# Reading the interface between a minibinder and a DUF6488 family protein

The starting design is a 63-residue minibinder with two helices, and it lies against a DUF6488 family protein from Chitinimonas mainly through its first helix. The target sequence may represent a single domain. Nothing here is measured in the laboratory: all structures and outcomes are computed.

Target sequence: MKLWKQTLIGTLFALSTLAAHAHGNHGDEEPISKDGATARGNKVIEMLVDSKKLQLSWKMTSAKEISSRDTPNGPVWVVSYQNPAESDTAKRTLYIFLDDVGNYLGANHTGTL

Starting design: MSEEERINQAIIRLLTQLHKIKRIARRIKRRARAEGDEEIARIAQYLMSILEAMIEALEEKMI

Here is the predicted structure of the unmutated complex.
């Protein structure tokens, strides 16, 4: 059982590189729009505040800039927020990264991938 | 680039790959069920559960 599961996991990993060139046409696999990325970014802000990773004032911010960047692993939505209430200027801008279907990939204050 | 920035970028890349593998596992599960192979469908579901736990753990390390 465990050996078979490890073989399946290895096979699925190898297939992930091929799937980067394939098109999925089923609901939860469709790319989101720019508006969809904005809405998803707002939900990520709420999650980060609720989990105490961001101070409450971030809930009052709205998306400042939304763009899509091409990466070797596919397009990534980058949604930026600015919060003047942050005293540390290095932390006043937050970049949220989403994959093409809106899954949260992480955030940082530099916008670098 | 600082060490912290390198780690952050590596986690973003890893999360990207985990979501891709989860998507593939979901497609395998659906195909296996359509073909009546419940054993493969169960294995694919188990893999999705492991990937979800890994994603949650990595998200906790972000920001």
């Amino acid at each position: 059982m465990k050996l078979w599961k490890q073989t399946l996991i290895g096979t699925l990993f190898a297939l992930s590189t091929l799937a980067a060139h394939a098109h999925g046409n089923h609901g939860d696999e469709e790319p989101i729009s720019k508006d969809g990325a904005t809405a998803r970014g707002n939900k990520v802000i709420e999650m980060l505040v609720d989990s105490k990773k961001l101070q409450l004032s971030w809930k009052m911010t709205s998306a400042k800039e939304i763009s899509s960047r091409d990466t070797p692993n596919g397009p990534v939505w980058v949604v930026s927020y600015q919060n003047p209430a942050e005293s540390d200027t290095a932390k006043r801008t937050l970049y949220i990264f989403l994959d093409d279907v809106g899954n949260y990939l992480g955030a940082n204050h530099t916008g670098t991938l | 680039m600082s060490e912290e920035e390198r780690i952050n970028q590596a986690i973003i890349r890893l999360l990207t790959q985990l979501h891709k593998i989860k998507r593939i596992a979901r497609r395998i599960k659906r195909r296996a069920r359509a073909e009546g192979d419940e054993e493969i469908a169960r294995i694919a579901q188990y893999l999705m559960s492991i990937l979800e736990a890994m994603i949650e753990a990595l998200e906790e390390k972000m920001i």

Early in helix 1, binder N8 hydrogen-bonds to target N108 and the backbone of A107, while binder Q9 bonds to target T112. Binder I12 rests on the target's hydrophobic F97, L105 and L113, and binder L15 also meets L105. Further along, binder Q17 and K20 bond to target N73, and binder R23, R26, R27 and R30 form salt bridges among the target's acidic D28, E29 and D99. At the binder's C-terminus, the backbones of E60 and M62 bond to target K53.

Each candidate carries mutations in the binder and is compared with the parent sequence, the best design up to that point.

## Candidate 1

Problem: What happens when R13Y in helix 1 is combined with E60R in helix 2?

Solution: The modelled interface deteriorates. Binder R13 only grazes target L113, whereas Y13 lies against target N73. Position 60 keeps its backbone bond to target K53, but binder N8 and Q9 lose their hydrogen bonds to the target. That may explain the loss, though neither mutation can be blamed individually.

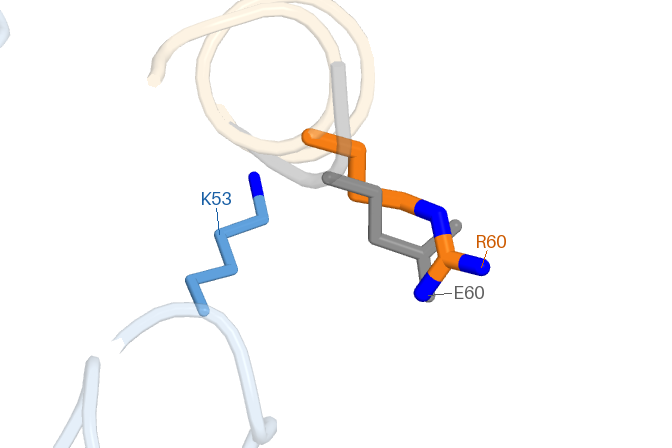
E60R is shown near target K53, with the old side chain gray, the new one orange and target residues blue. Here and below, any dashes link polar atoms that lie close in one sampled model; only those that persist from model to model count as bonds in the text.

## Candidate 2

Problem: How does R13F fare by itself?

Solution: It is predicted to bind worse. Like tyrosine, phenylalanine settles against target N73, and again the bonds from binder N8 and Q9 disappear. One substitution at position 13 is thus enough to disturb the start of the helix, and the new aromatic contact apparently does not compensate.

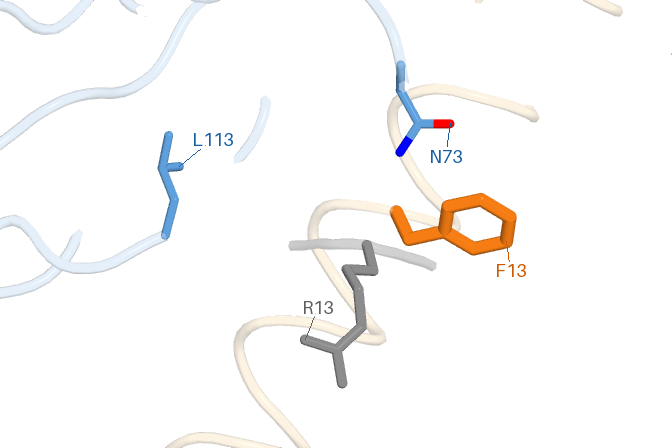
R13F is shown with target N73 and L113.

## Candidate 3

Problem: What follows from changing two arginines in helix 1, with R13D and R27K?

Solution: The predicted loss is large. Binder D13 hardly reaches target N73, and the N8 and Q9 bonds vanish again. Binder R27 forms a salt bridge with target E29, but K27 merely brushes target N25. Lysine preserves the charge without preserving the bridge here, although the two mutations' shares of the loss are unknown.

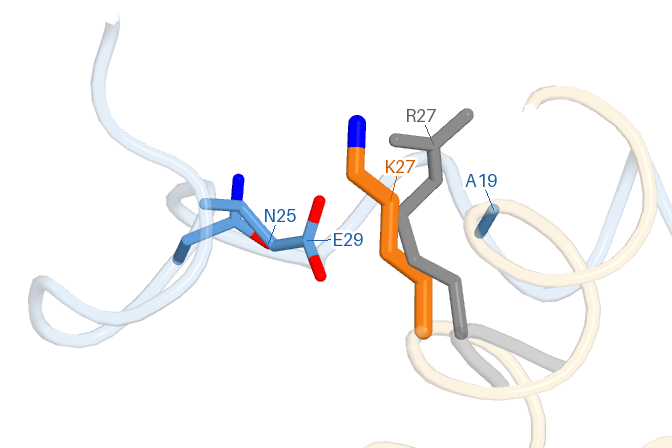
R27K is shown with target A19, N25 and E29.

## Candidate 4

Problem: What does the charge reversal E60R do alone?

Solution: This candidate scores below the parent sequence. The bond to target K53 survives, since it uses the binder's backbone, but binder I63 loses contact with target K53 and L94. An acidic side chain may suit the neighbourhood of that lysine better, helping to seat the binder's tail.

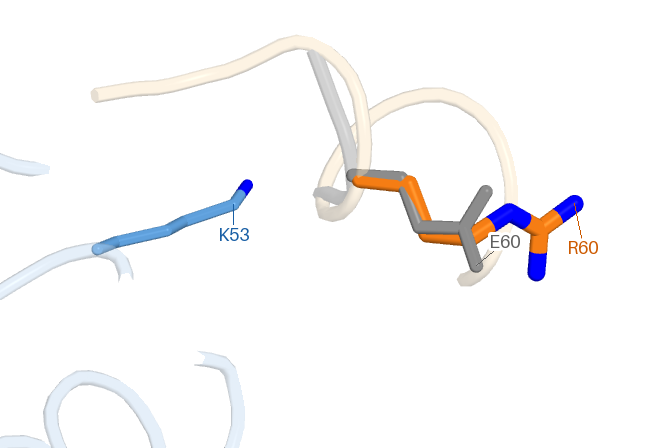
E60R is shown near target K53, with the old binder laid onto the new pose.

## Candidate 5

Problem: How does the hydrophobic exchange I24M in helix 1 turn out?

Solution: Predicted binding is worse. Binder I24 lies against target L15, S16 and A19, of which M24 retains only A19. The binder moves, and its N8 loses the bond to the backbone of target A107. The longer, more flexible methionine may fit this spot less well.

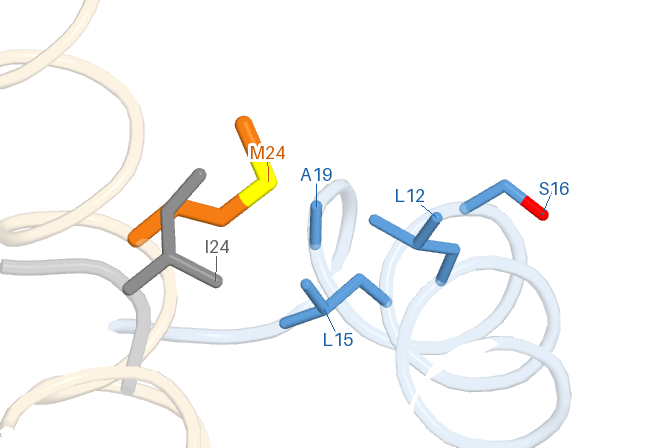
I24M is shown with target L12, L15, S16 and A19.

## Candidate 6

Problem: What comes of Q17T in helix 1 together with L47M in helix 2?

Solution: The result is a predicted loss. Binder Q17 hydrogen-bonds to target N73, which the shorter threonine scarcely reaches. Neither residue at binder position 47 holds a lasting target contact. Binder I21 picks up target S16, but N8 loses its bonds. The missing polar contacts are a plausible cause, with neither mutation isolated.

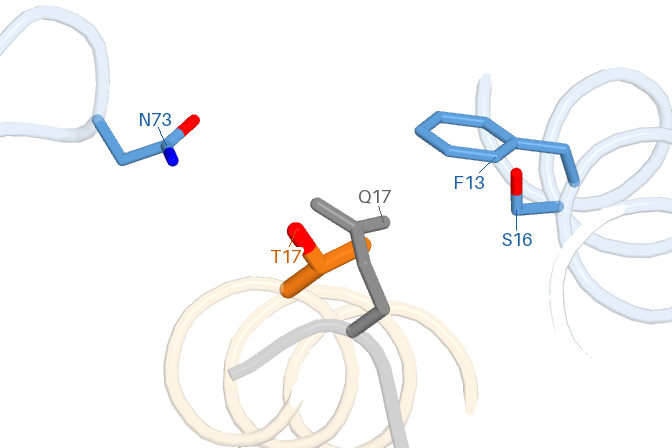
Q17T is shown with target F13, S16 and N73.

## Candidate 7

Problem: What is the effect of I28Q in helix 1 with E60S in helix 2?

Solution: The modelled interface deteriorates sharply. Binder position 28 has no persistent target contact before or after, and S60 keeps the backbone bond to target K53. Elsewhere, binder I24 gains target L18 while the N8 and Q9 bonds break. The contacts at the mutated sites do not explain so large a loss.

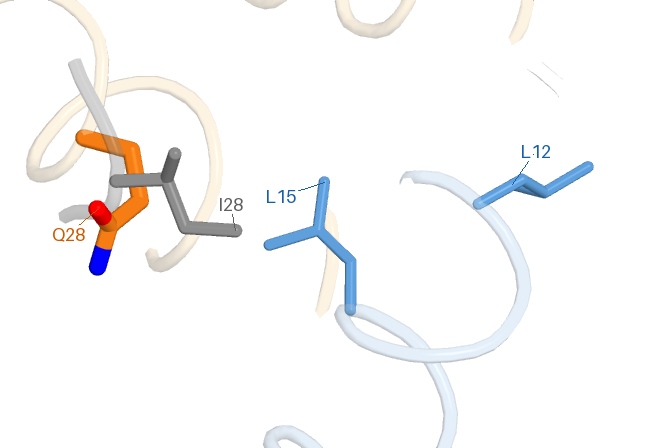
I28Q is shown with target L12 and L15.

## Candidate 8

Problem: Where do Q9I in helix 1 and S49D in helix 2 leave the design?

Solution: The modelled interface improves, and this candidate becomes the parent sequence. Binder Q9 bonds to target T112 and touches L113; I9 gives up the hydrogen bond and nestles against both. A branched hydrophobic side chain plausibly suits the threonine's methyl group and the neighbouring leucine.

Binder position 49 stays out of regular contact with the target. The visible change is therefore at position 9, but S49D may contribute too, and both are carried forward.

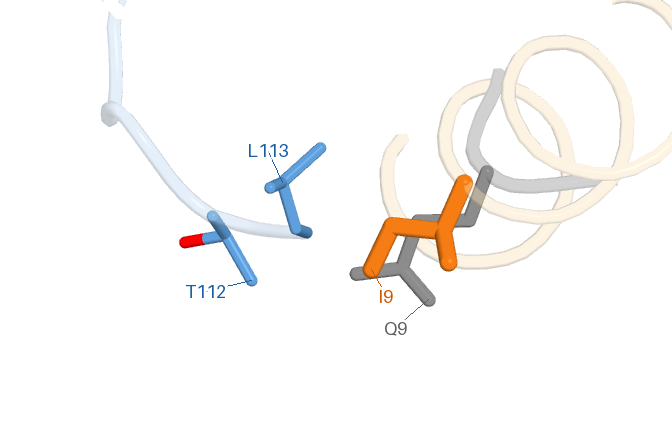
Q9I is shown with target T112 and L113.

## Candidate 9

Problem: How does the new parent sequence respond to I28V and E60F?

Solution: The pair is predicted to bind worse. Binder position 28 trades a faint contact with target L12 for one with A19, F60 keeps the backbone bond to target K53, and the binder shifts. As with arginine and serine at position 60, retaining that bond does not prevent a loss.

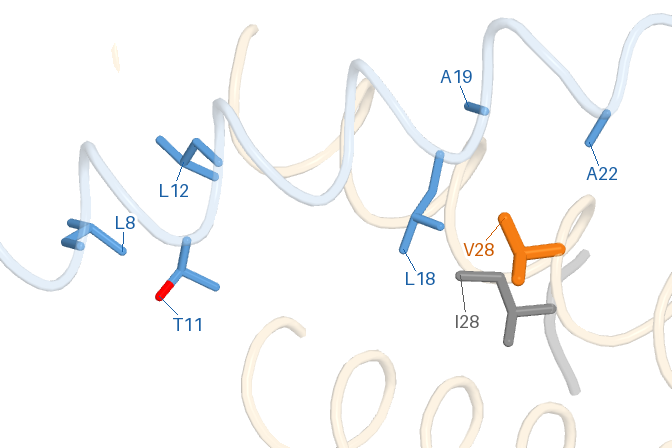
I28V is shown with target L8, T11, L12, L18, A19 and A22.

## Candidate 10

Problem: What happens with I21R and R23Q, both in helix 1?

Solution: This candidate scores far below its parent. Binder Q23 still touches target E29 but, being neutral, cannot keep the salt bridge that R23 makes with target D99. Binder position 21 has no stable target contact in either form. The binder is displaced and its N8 bonds are lost. The missing bridge may matter, though I21R could also be responsible.

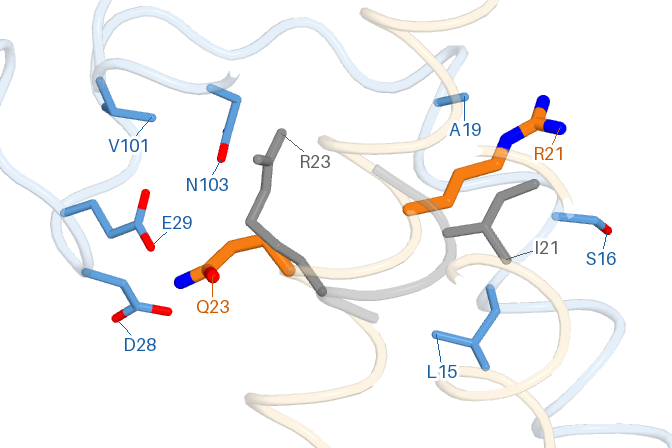
R23Q and I21R are shown with target L15, S16, A19, D28, E29, V101 and N103.

## Candidate 11

Problem: What results from M1H at the N-terminus and L15Y in helix 1?

Solution: The modelled interface deteriorates. Binder H1 loses methionine's marginal contact with target T112. Binder L15 rests on target L105, whereas Y15 meets target M47 and Y104 in a different binding pose. Tyrosine may be too bulky for the leucine's place, although it is not tested alone.

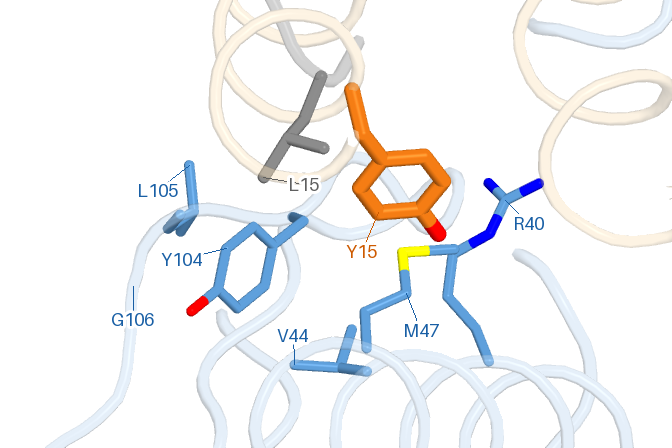
L15Y is shown with target R40, V44, M47, Y104, L105 and G106.

## Candidate 12

Problem: How do R23N in helix 1 and M62E in the tail fare together?

Solution: They bring a large predicted loss. In the parent, binder R23 bridges to target D99, and binder M62 lies against target G106 while its backbone bonds to K53. The mutant cannot be placed reliably, so its contacts are unknown. Removing a positive charge and adding a negative one may be unfavorable against an acidic surface.

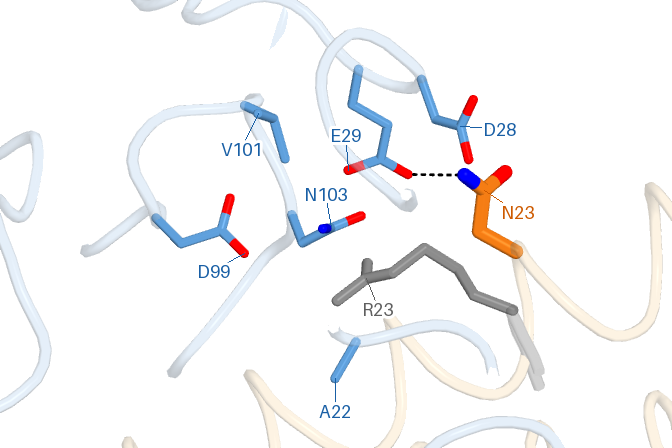
R23N is shown with target A22, D28, E29, D99, V101 and N103.

## Candidate 13

Problem: What does shortening an acidic side chain in helix 2 with E39D do?

Solution: Predicted binding is about the same. Binder E39 forms a salt bridge with target K5, while D39 makes no lasting contact and the binder shifts. That bridge appears to contribute little.

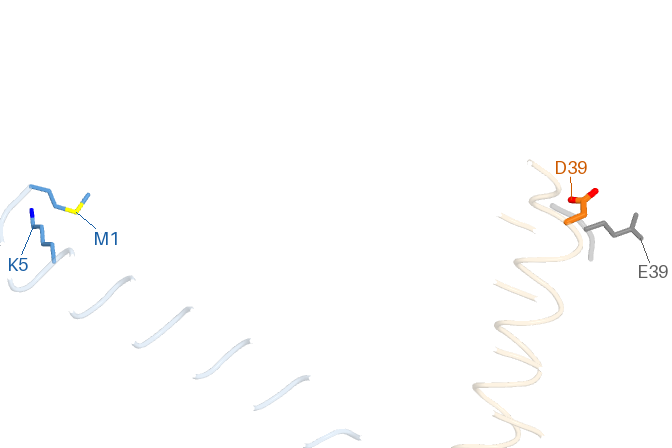
E39D is shown with target M1 and K5.

## Candidate 14

Problem: What is the outcome of I12T in helix 1?

Solution: It is predicted to bind worse. Binder I12 spans target F97, L105 and L113. Of these, the smaller, polar threonine keeps only L105, adding a hydrogen bond to its backbone, and binder N8 loses its bonds. The new bond seems a poor exchange for covering a hydrophobic patch.

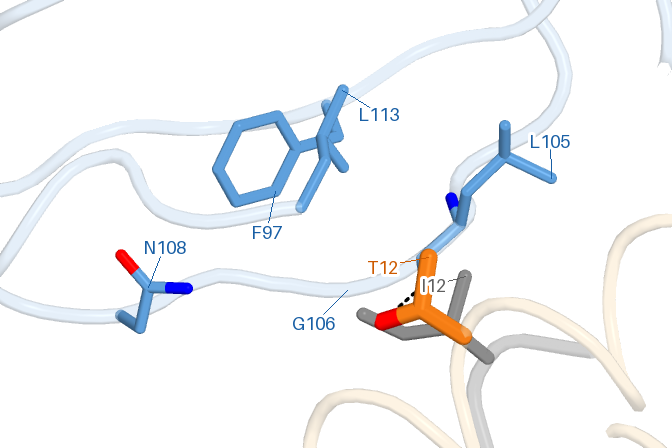
I12T is shown with target F97, L105, G106, N108 and L113.

## Candidate 15

Problem: How does the design respond to M1L at the N-terminus and R31Y in helix 1?

Solution: It scores about level with the parent sequence, which is retained. Binder position 1 only skims target T112 with either residue, and position 31 engages the target consistently with neither. Both sites appear peripheral.

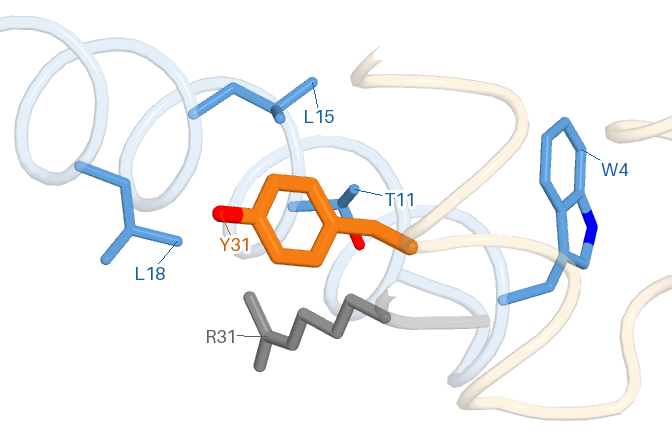
R31Y is shown with target W4, T11, L15 and L18.

## Candidate 16

Problem: What happens when E5Y puts an aromatic ring early in helix 1?

Solution: Predicted binding is much worse. Binder E5 just grazes target T110, whereas Y5 presses against target T112. The binder moves, bringing its T16 against target N73 but breaking the N8 bonds. Accommodating the ring may pull this end of the helix out of position.

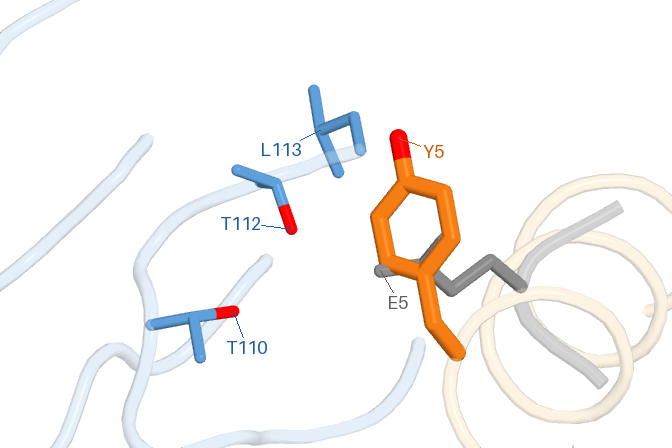
E5Y is shown with target T110, T112 and L113.

## Candidate 17

Problem: What do two valines, I24V and E60V, do to the design?

Solution: The modelled interface deteriorates. In this parent, binder I24 has no consistent target contact, while V24 meets target L15 and A19. Binder I28 also gains target L15, and V60 keeps the backbone bond to target K53. These contacts do not explain the loss, though it matches the other candidates that replace E60.

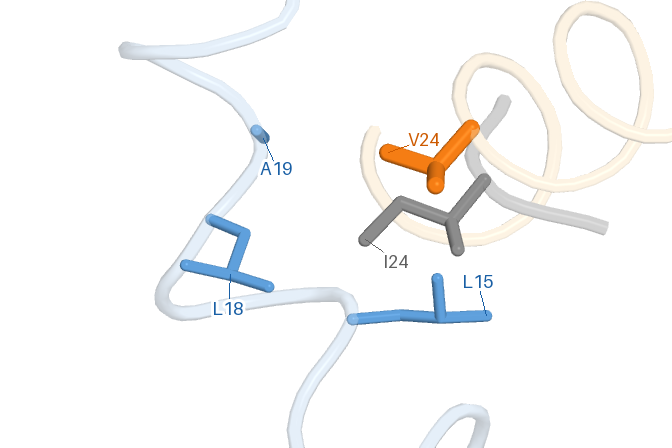
I24V is shown with target L15, L18 and A19.

## Candidate 18

Problem: What is the effect of D37I, in the loop between the binder's helices?

Solution: The prediction is essentially unchanged. Neither aspartate nor isoleucine maintains a target contact, which probably explains why so different a side chain is tolerated. The mutation is not carried forward.

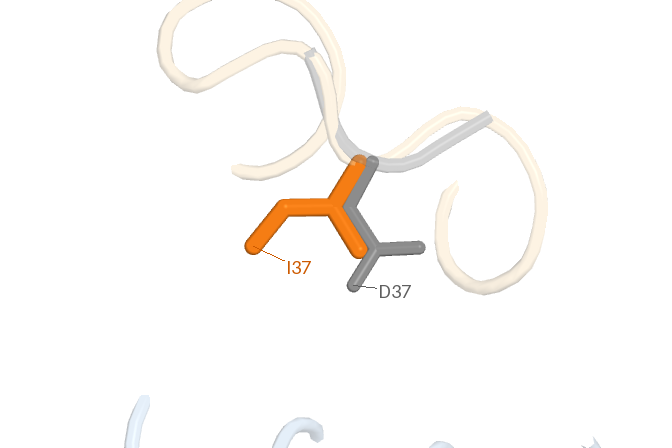
D37I is shown with the old binder laid onto the new pose and no target residue close enough to draw.

## Candidate 19

Problem: How does T16H, in the middle of helix 1, turn out?

Solution: It yields a predicted gain and becomes the parent sequence. Binder T16 hardly reaches target N73 and L105. H16 fits against both and against G74, and hydrogen-bonds to the backbone of N73. Histidine's larger, polar ring seems to fill space that threonine leaves open.

Binder R13 also gains hydrogen bonds, from its own backbone to target N73 and to the backbone of target L113. Binder Q17 loses its bond to N73 but lies against it.

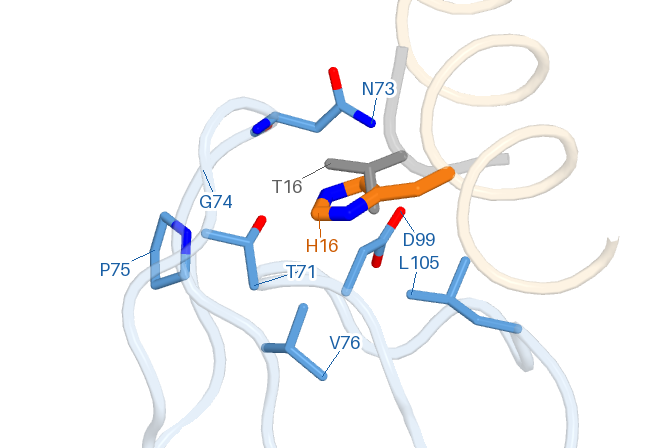
T16H is shown with target T71, N73, G74, P75, V76, D99 and L105.

## The resulting design

The best design carries Q9I, T16H and S49D. It scores far above the starting design, and its interface is predicted with confidence.

Final sequence: MSEEERINIAIIRLLHQLHKIKRIARRIKRRARAEGDEEIARIAQYLMDILEAMIEALEEKMI

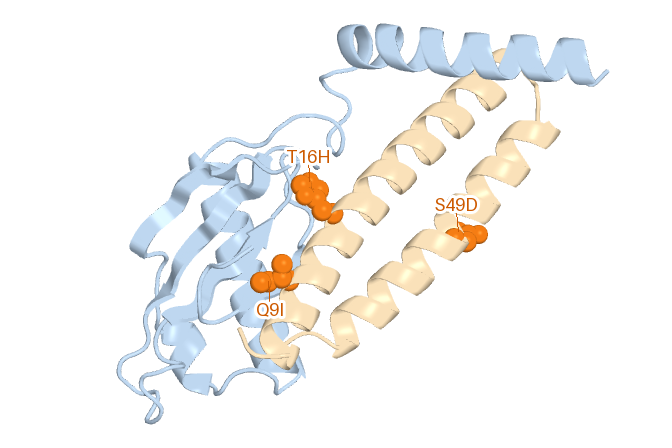
The whole final complex is shown with the target pale blue, the binder pale orange and the side chains that differ from the start as orange spheres.

## What this target wants from a binder

The predictions favor a helix with compact hydrophobic side chains, binder I9, I12 and L15, covering target F97, L105, T112 and L113. Beside them, binder N8 bonds to target A107 and N108. Those bonds vanish in many losing candidates, even when the mutation lies elsewhere.

The target loop around N73 is best served in these models by a polar ring at binder position 16, supported by R13, Q17 and K20. Further along, target D28, E29, D99 and D100 pair with arginines at binder positions 23, 26, 27 and 30. At the tail, the predictions favor keeping binder E60, with M62 and I63 lying against the target near K53 and its 105–107 strand.

The changes to avoid, on the evidence of single mutations, are tyrosine at binder position 5, threonine at 12, phenylalanine at 13, methionine at 24 and arginine at 60. Replacing L15, R23 or R27 also looks risky, though only paired mutations support this. A new contact is not enough to make a predicted gain; the favored changes add contact while leaving the helix's hydrophobic and N8 anchors in place.